Biochemist: The target is a bacterial RNA polymerase sigma factor: MILQSDTNLMLDFAGGDISAFEQIMIKYKKLVMNVAFRYVQDKGLAEDITQDVFMKIYNSADSYKPKAALSTWIYRITVNHSLNKLRKIKKIKTISLASIGEISDSDKNFFPAENMENSELTNFIRNAVASLPHRQQTAVILKKYEKLSYDEIAKIMNCTIPAVDSLLQRAKENLKIKISPIVTAK

The starting design is a 64-residue minibinder: PRSRSMRRFIRIVRRLFRRMDPDTAFDVLIEFILDYPDRMNNPDGDHVSVDDFLDRIEDFVDAV

Co-folded model of the target and the binder:
């Protein structure tokens, strides 16, 4: 249950009370970090996104409308920044691989054959969610990891409850397609 | 050739599909796969090992 004081903290901050912003950061830092991490799956990158999100909140205090729950607003900012960062990361990795021709030497030398063997399964699982179209990926993250209701997700994604249900069903169908070769492999 | 952990995963998945109807088996497997990124890449520290993940699925399949 989100306390009524969250809206008051944001209004106090907008009125010039910097200590209210510090309370908002303490309260929401873990939420923002966890959501960002589920997109980028790297602690350092998730920390970067978290910093960017709180800078955005700081600079956007006058834009906050009390009718929406503060958590809904923070989720929206976090999802948008996480997706933007993910797109940039994928673009940089593609260019780097093309320029250098191989993955980091640390990956090859960290563990012998066992680390490479674990990498195959880990990559398969990691890529299952990462390969979903972005709106399906967001719906999965909010529903499965953040445990939000369809109503809360609809508000965050600015869509209808039936649209959230449709996104989750399509995500499930896409995941079945990824898994099916494992079931039928000889 | 497939890695040791991938071969173990495939073996467990095939056992799951022998023990329940395909639609239920897919739903179960999807839940384990979705849970894996959350457990494997916990931002607060410890990574769940691949073997721990496989043990969890295997324990479920053995109990069905």
């Amino acid at each position: 249950m989100i306390l009524q004081s969250d809206t008051n903290l944001m209004l106090d901050f907008a009125g010039g009370d910097i200590s209210a912003f510090e309370q908002i950061m303490i309260k929401y830092k873990k939420l923002v970090m966890n959501v960002a991490f589920r997109y980028v799956q790297d602690k350092g990158l998730a920390e970067d996104i978290t910093q960017d999100v709180f800078m955005k909140i700081y600079n956007s205090a006058d834009s906050y409308k009390p009718k929406a729950a503060l958590s809904t607003w923070i989720y929206r900012i976090t999802v948008n920044h996480s997706l933007n960062k993910l797109r940039k990361i994928k673009k940089i990795k593609t260019i780097s691989l093309a320029s250098i021709g191989e993955i980091s030497d640390s990956d090859k030398n960290f563990f012998p054959a066992e680390n490479m063997e674990n990498s195959e399964l880990t990559n398969f699982i990691r890529n299952a969610v990462a390969s979903l179209p972005h709106r399906q990926q967001t719906a999965v993250i909010l529903k499965k990891y953040e445990k939000l209701s369809y109503d809360e997700i609809a508000k965050i994604m600015n869509c209808t409850i039936p649209a959230v249900d449709s996104l989750l069903q399509r995500a499930k169908e896409n995941l079945k397609i990824k898994i099916s070769p494992i079931v039928t492999a000889k | 050739p497939r890695s040791r952990s991938m071969r173990r995963f495939i073996r467990i998945v095939r056992r799951l599909f022998r023990r329940m109807d395909p639609d239920t088996a897919f739903d179960v497997l999807i839940e384990f796969i979705l849970d894996y990124p959350d457990r494997m890449n916990n931002p607060d520290g410890d990574h769940v090992s691949v073997d721990d993940f496989l043990d969890r699925i295997e324990d479920f399949v053995d109990a069905v």

How does it sit on the target?

Structural biologist: All the structures and effects here are computed predictions, untested by experiment. The binder's first helix lays Met6 and Phe9 against target Leu121 and Phe124. Its second runs from Phe26, beside target Ile179, to Pro37, on target Ile125. The following loop reaches target Met33 and Phe37, and the third helix adds hydrophobic contacts.

Biochemist: What does serine in place of Phe26 do?

Structural biologist: Predicted affinity hardly moves, so the parent, our running best, stays. The ring lies across target Lys176, Ile179, Ser180 and Val183, whereas serine reaches only Lys176. A new salt bridge from binder Asp27 to that lysine may compensate.

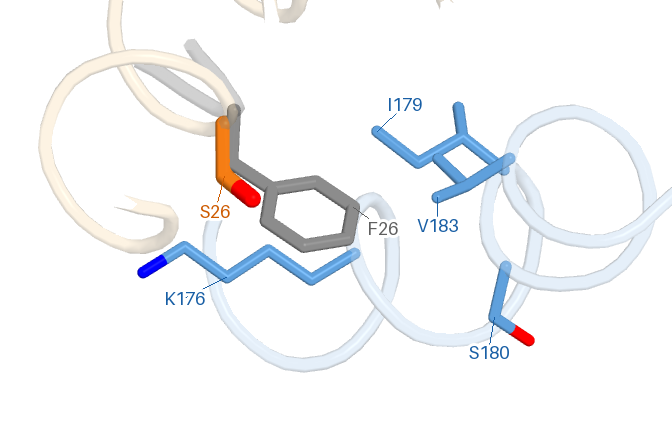
Serine (orange) in place of Phe26 (gray), with target Lys176, Ile179, Ser180 and Val183 in blue. Only one of the repeated predictions is pictured each time, with dashes for its possible hydrogen bonds; some don't hold up in repeat predictions, and the text doesn't count them.

Biochemist: And leucine in place of Phe17, arginine in place of Met40 and phenylalanine in place of Pro43?

Structural biologist: Again, predicted affinity is about level. Arg40 pairs with target Glu114, and Phe43 adds a backbone hydrogen bond to target Asn34. However, Leu17 only grazes target Val183 and the first helix loses other hydrophobic contacts, so the effects may cancel.

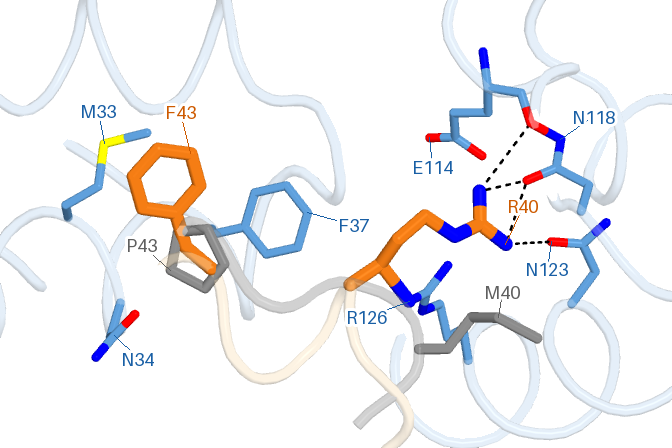
Arginine in place of Met40 and phenylalanine in place of Pro43, with target Met33, Asn34, Phe37 and Glu114.

Biochemist: What about phenylalanine in place of Leu29, tryptophan in place of Leu34 and threonine in place of Val50?

Structural biologist: Predicted affinity decreases. Phe29 keeps target Ile179, and Trp34 reaches further, to target Val129 and Val140, but Thr50 scarcely meets target Asn118 and binder Phe53 leaves target Ile125. The added bulk may unsettle nearby packing, though no mutation is isolated.

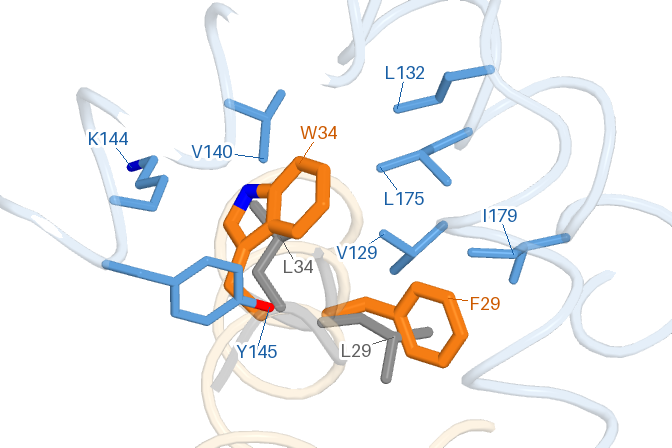
Tryptophan in place of Leu34 and phenylalanine in place of Leu29, with target Val129, Val140, Lys144 and Ile179.

Biochemist: Threonine in place of Val13?

Structural biologist: There is no real change in predicted affinity. Valine rests on target Ile182, while the more polar threonine just brushes it, suggesting that this contact contributes little.

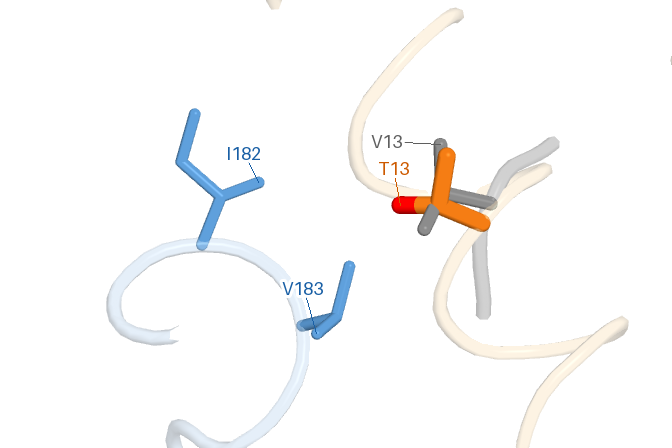
Threonine in place of Val13, with target Ile182 and Val183.

Biochemist: How about aspartate in place of Phe9, with lysine in place of both Phe26 and Tyr36?

Structural biologist: Predicted affinity decreases sharply, and the binder cannot be placed reliably. The original rings cover hydrophobic target residues, including Leu121, Ile125 and Ile179. Burying charges there is probably costly, but their individual effects cannot be separated.

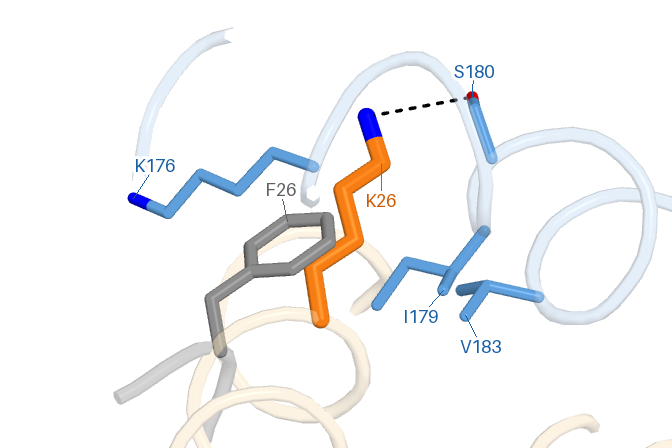
Lysine in place of Phe26, with target Lys176, Ile179, Ser180 and Val183.

Biochemist: And tyrosine in place of both Ser5 and Arg14, with valine in place of Leu29?

Structural biologist: Predicted affinity holds steady. Both tyrosines give up hydrogen bonds to the target backbone but retain packing, Tyr5 against target Leu121 and Tyr14 against target Lys186. Val29 still meets target Ile179. The starting design remains the parent.

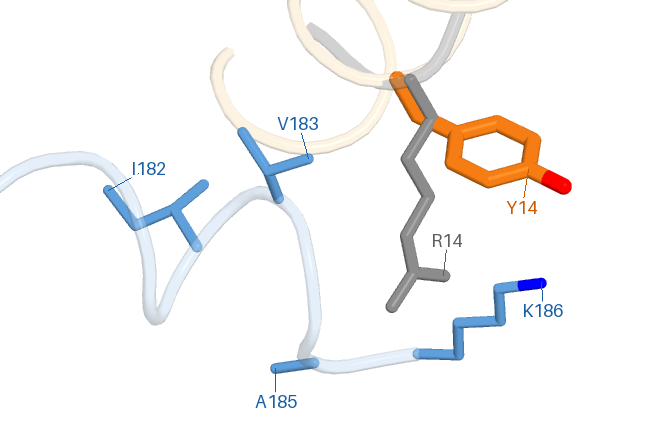
Tyrosine in place of Arg14, with target Ala185 and Lys186.

Biochemist: What comes of leucine in place of Pro37 and glutamate in place of Asn41?

Structural biologist: Predicted affinity increases, and both mutations enter the parent. Proline touches only target Ile125, while leucine also reaches Arg126 and Val129. Glu41 trades asparagine's contact with target Phe37 for one with target Gln41 and a salt bridge to target Arg126. Fuller packing, charge pairing or a helix relieved of proline could each contribute.

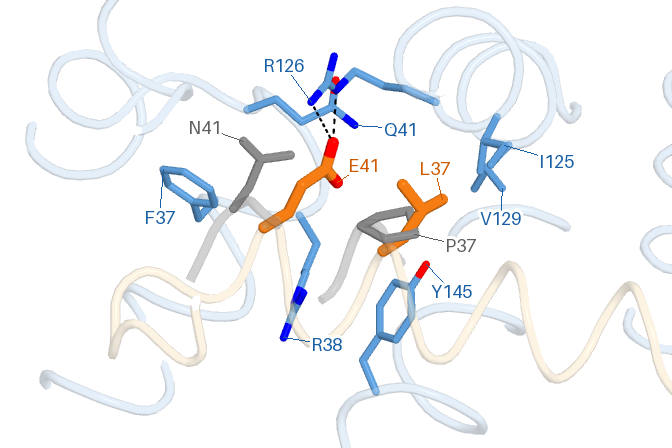
Leucine in place of Pro37 and glutamate in place of Asn41, with target Gln41, Ile125, Arg126 and Val129.

Biochemist: Asparagine in place of Ser3 and tyrosine in place of Ile33?

Structural biologist: That round brings a large decrease in predicted affinity. Asn3 keeps a backbone hydrogen bond to target Glu120 but loses serine's side-chain bond. Tyr33 retains target Ile125 and Ile179 and adds Phe124. The contacts hardly explain so large a drop, though a bulky ring with a hydroxyl may fit this hydrophobic patch poorly.

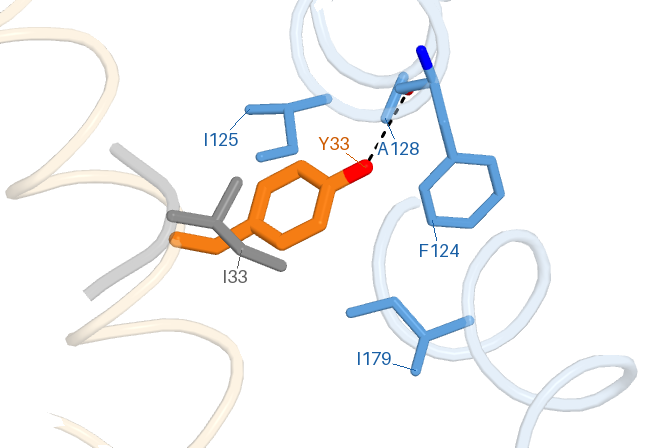
Tyrosine in place of Ile33, with target Phe124, Ile125 and Ile179.

Biochemist: What about leucine in place of Phe53, in the third helix?

Structural biologist: Predicted affinity is much the same, and the parent stays. Leucine largely loses the ring's contact with target Leu121 and Ile125, but binder Val50 now meets that Leu121, perhaps making up the difference.

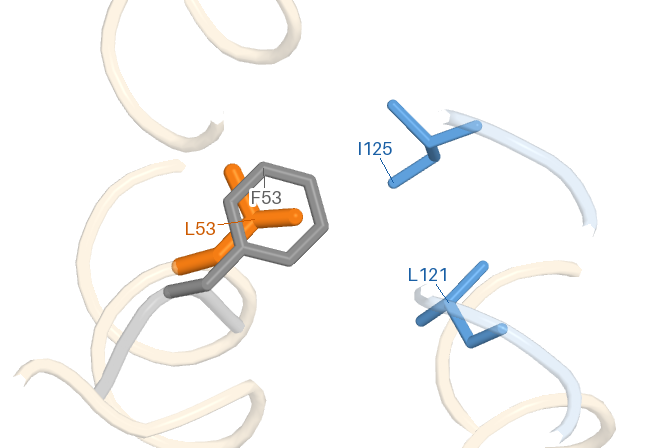
Leucine in place of Phe53, with target Leu121 and Ile125.

Biochemist: And tryptophan in place of Phe26?

Structural biologist: This mutation increases predicted affinity and is carried forward. Both rings lie against target Lys176, Ile179 and Ser180, so the partners alone do not explain it. Tryptophan may cover them more fully, but size cannot be the whole story, since serine roughly matches phenylalanine in the starting design.

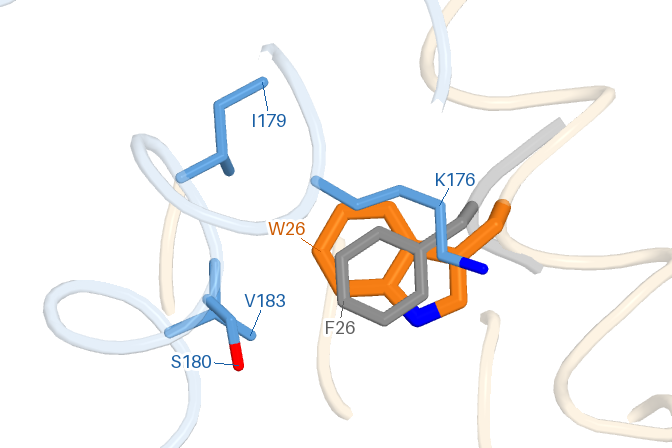
Tryptophan in place of Phe26, with target Lys176, Ile179 and Ser180.

Biochemist: How about leucine in place of both Phe17 and Pro43, with aspartate in place of Asn42?

Structural biologist: Predicted affinity increases, making this the parent. Pro43, by now against target Asn34, gives way to a leucine on target Met33 and Phe37, a plausible hydrophobic match. Leu17 and Asp42 only skim the target, while binder Asp23 gains a salt bridge to target Lys176. The credit belongs to the combination.

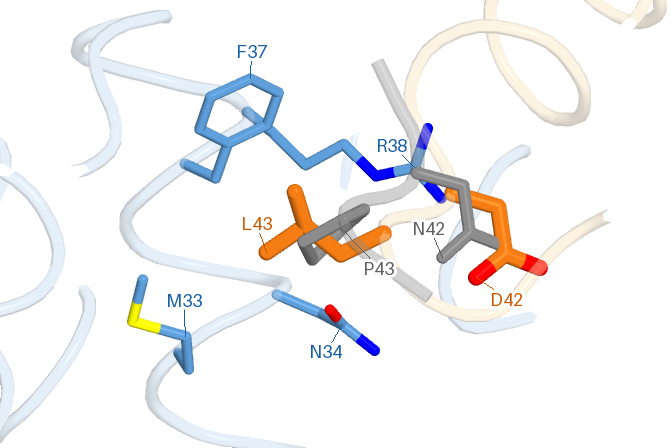
Leucine in place of Pro43 and aspartate in place of Asn42, with target Met33, Phe37 and Arg38.

Biochemist: Lysine in place of Leu37 and tyrosine in place of Phe53?

Structural biologist: Together they decrease predicted affinity. Lys37 loses leucine's contacts with target Arg38 and Arg126, whose positive charges may repel it. Tyr53 has no lasting contact, whereas phenylalanine sits on target Leu121 and Ile125. Either mutation could be responsible.

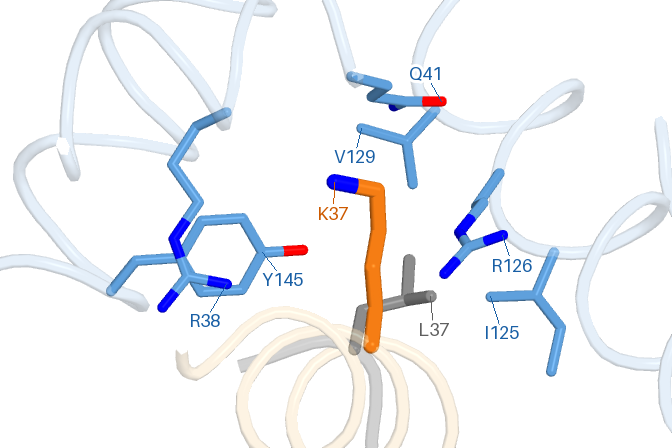
Lysine in place of Leu37, with target Arg38, Ile125, Arg126 and Val129.

Biochemist: What of histidine in place of Arg2, proline in place of Arg4 and aspartate in place of Glu41?

Structural biologist: Predicted affinity is essentially unchanged, so none is kept. His2 adds a hydrogen bond to target Glu120, and position 4 stays off the interface. The shorter Asp41 loses target Arg38 and Gln41 but preserves the salt bridge to target Arg126, which may suffice.

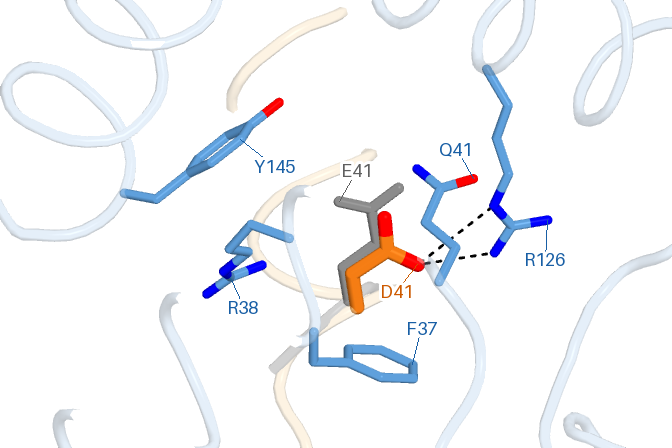
Aspartate in place of Glu41, with target Arg38, Gln41 and Arg126.

Biochemist: And histidine in place of Arg2, serine in place of Asp44 and aspartate in place of Val50?

Structural biologist: Here predicted affinity decreases. His2 again bonds to target Glu120, but Ser44 drops the salt bridge to target Lys30. Asp50 gains hydrogen bonds to target Ser119 and Thr122, yet puts a charge against target Leu121, which may cost more than those bonds return.

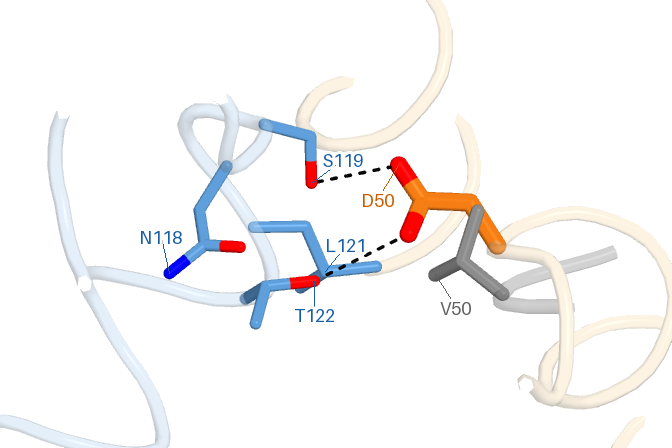
Aspartate in place of Val50, with target Ser119, Leu121 and Thr122.

Biochemist: Glutamate in place of Arg2, valine in place of Ile33 and asparagine in place of Leu43?

Structural biologist: The result is a decrease in predicted affinity. Val33 keeps target Ile125, but Glu2 loses target Ile182, and polar Asn43 leaves target Met33 and Phe37. Uncovering those hydrophobic residues is a plausible cause.

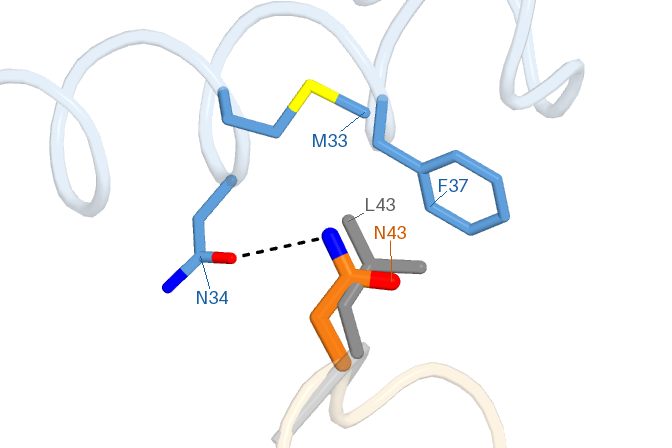
Asparagine in place of Leu43, with target Met33, Asn34 and Phe37.

Biochemist: What about serine in place of both Ile33 and Asp44?

Structural biologist: Predicted affinity stays about level, and the parent stands. Ser33 still touches target Ile125, and Ser44 exchanges the salt bridge to target Lys30 for a hydrogen bond. This suggests that the previous two decreases owe more to mutations at other positions.

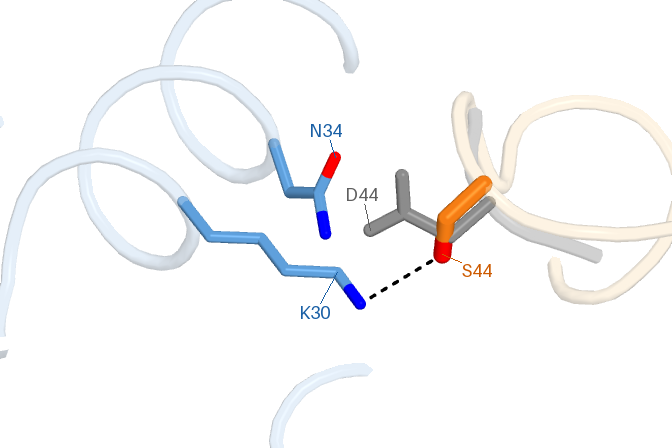
Serine in place of Asp44, with target Lys30 and Asn34.

Biochemist: Which design comes out best overall?

Structural biologist: The one carrying Leu17, Trp26, Leu37, Glu41, Asp42 and Leu43: PRSRSMRRFIRIVRRLLRRMDPDTAWDVLIEFILDYLDRMEDLDGDHVSVDDFLDRIEDFVDAV

Its predicted affinity is far above the starting design's, and its interface is modelled with confidence.

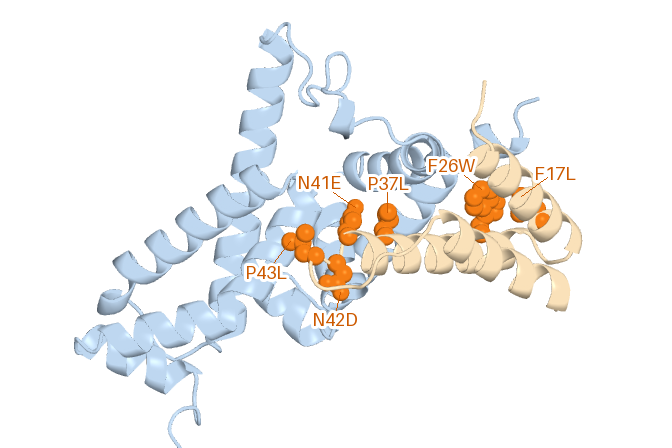
The final complex, with the target pale blue, the binder pale orange and the mutated side chains as orange spheres.

Biochemist: So what does this target want from a binder?

Structural biologist: The predictions favor broad hydrophobic coverage: binder Met6, Phe9 and Val50 around target Leu121, Trp26 over target Lys176 and Ile179, Leu37 against target Ile125 and Val129, and Leu43 on target Met33 and Phe37. Acidic side chains complement the nearby positive charges, notably at binder position 41, facing target Arg126. Among the gains, only tryptophan's is isolated.

They disfavor designs with charges replacing the aromatics at binder positions 9, 26 and 36 together. With similar caution about combined mutations, they argue against tyrosine at 33 or 53, extra bulk at 29 and 34, lysine at 37, asparagine at 43 and aspartate at 50.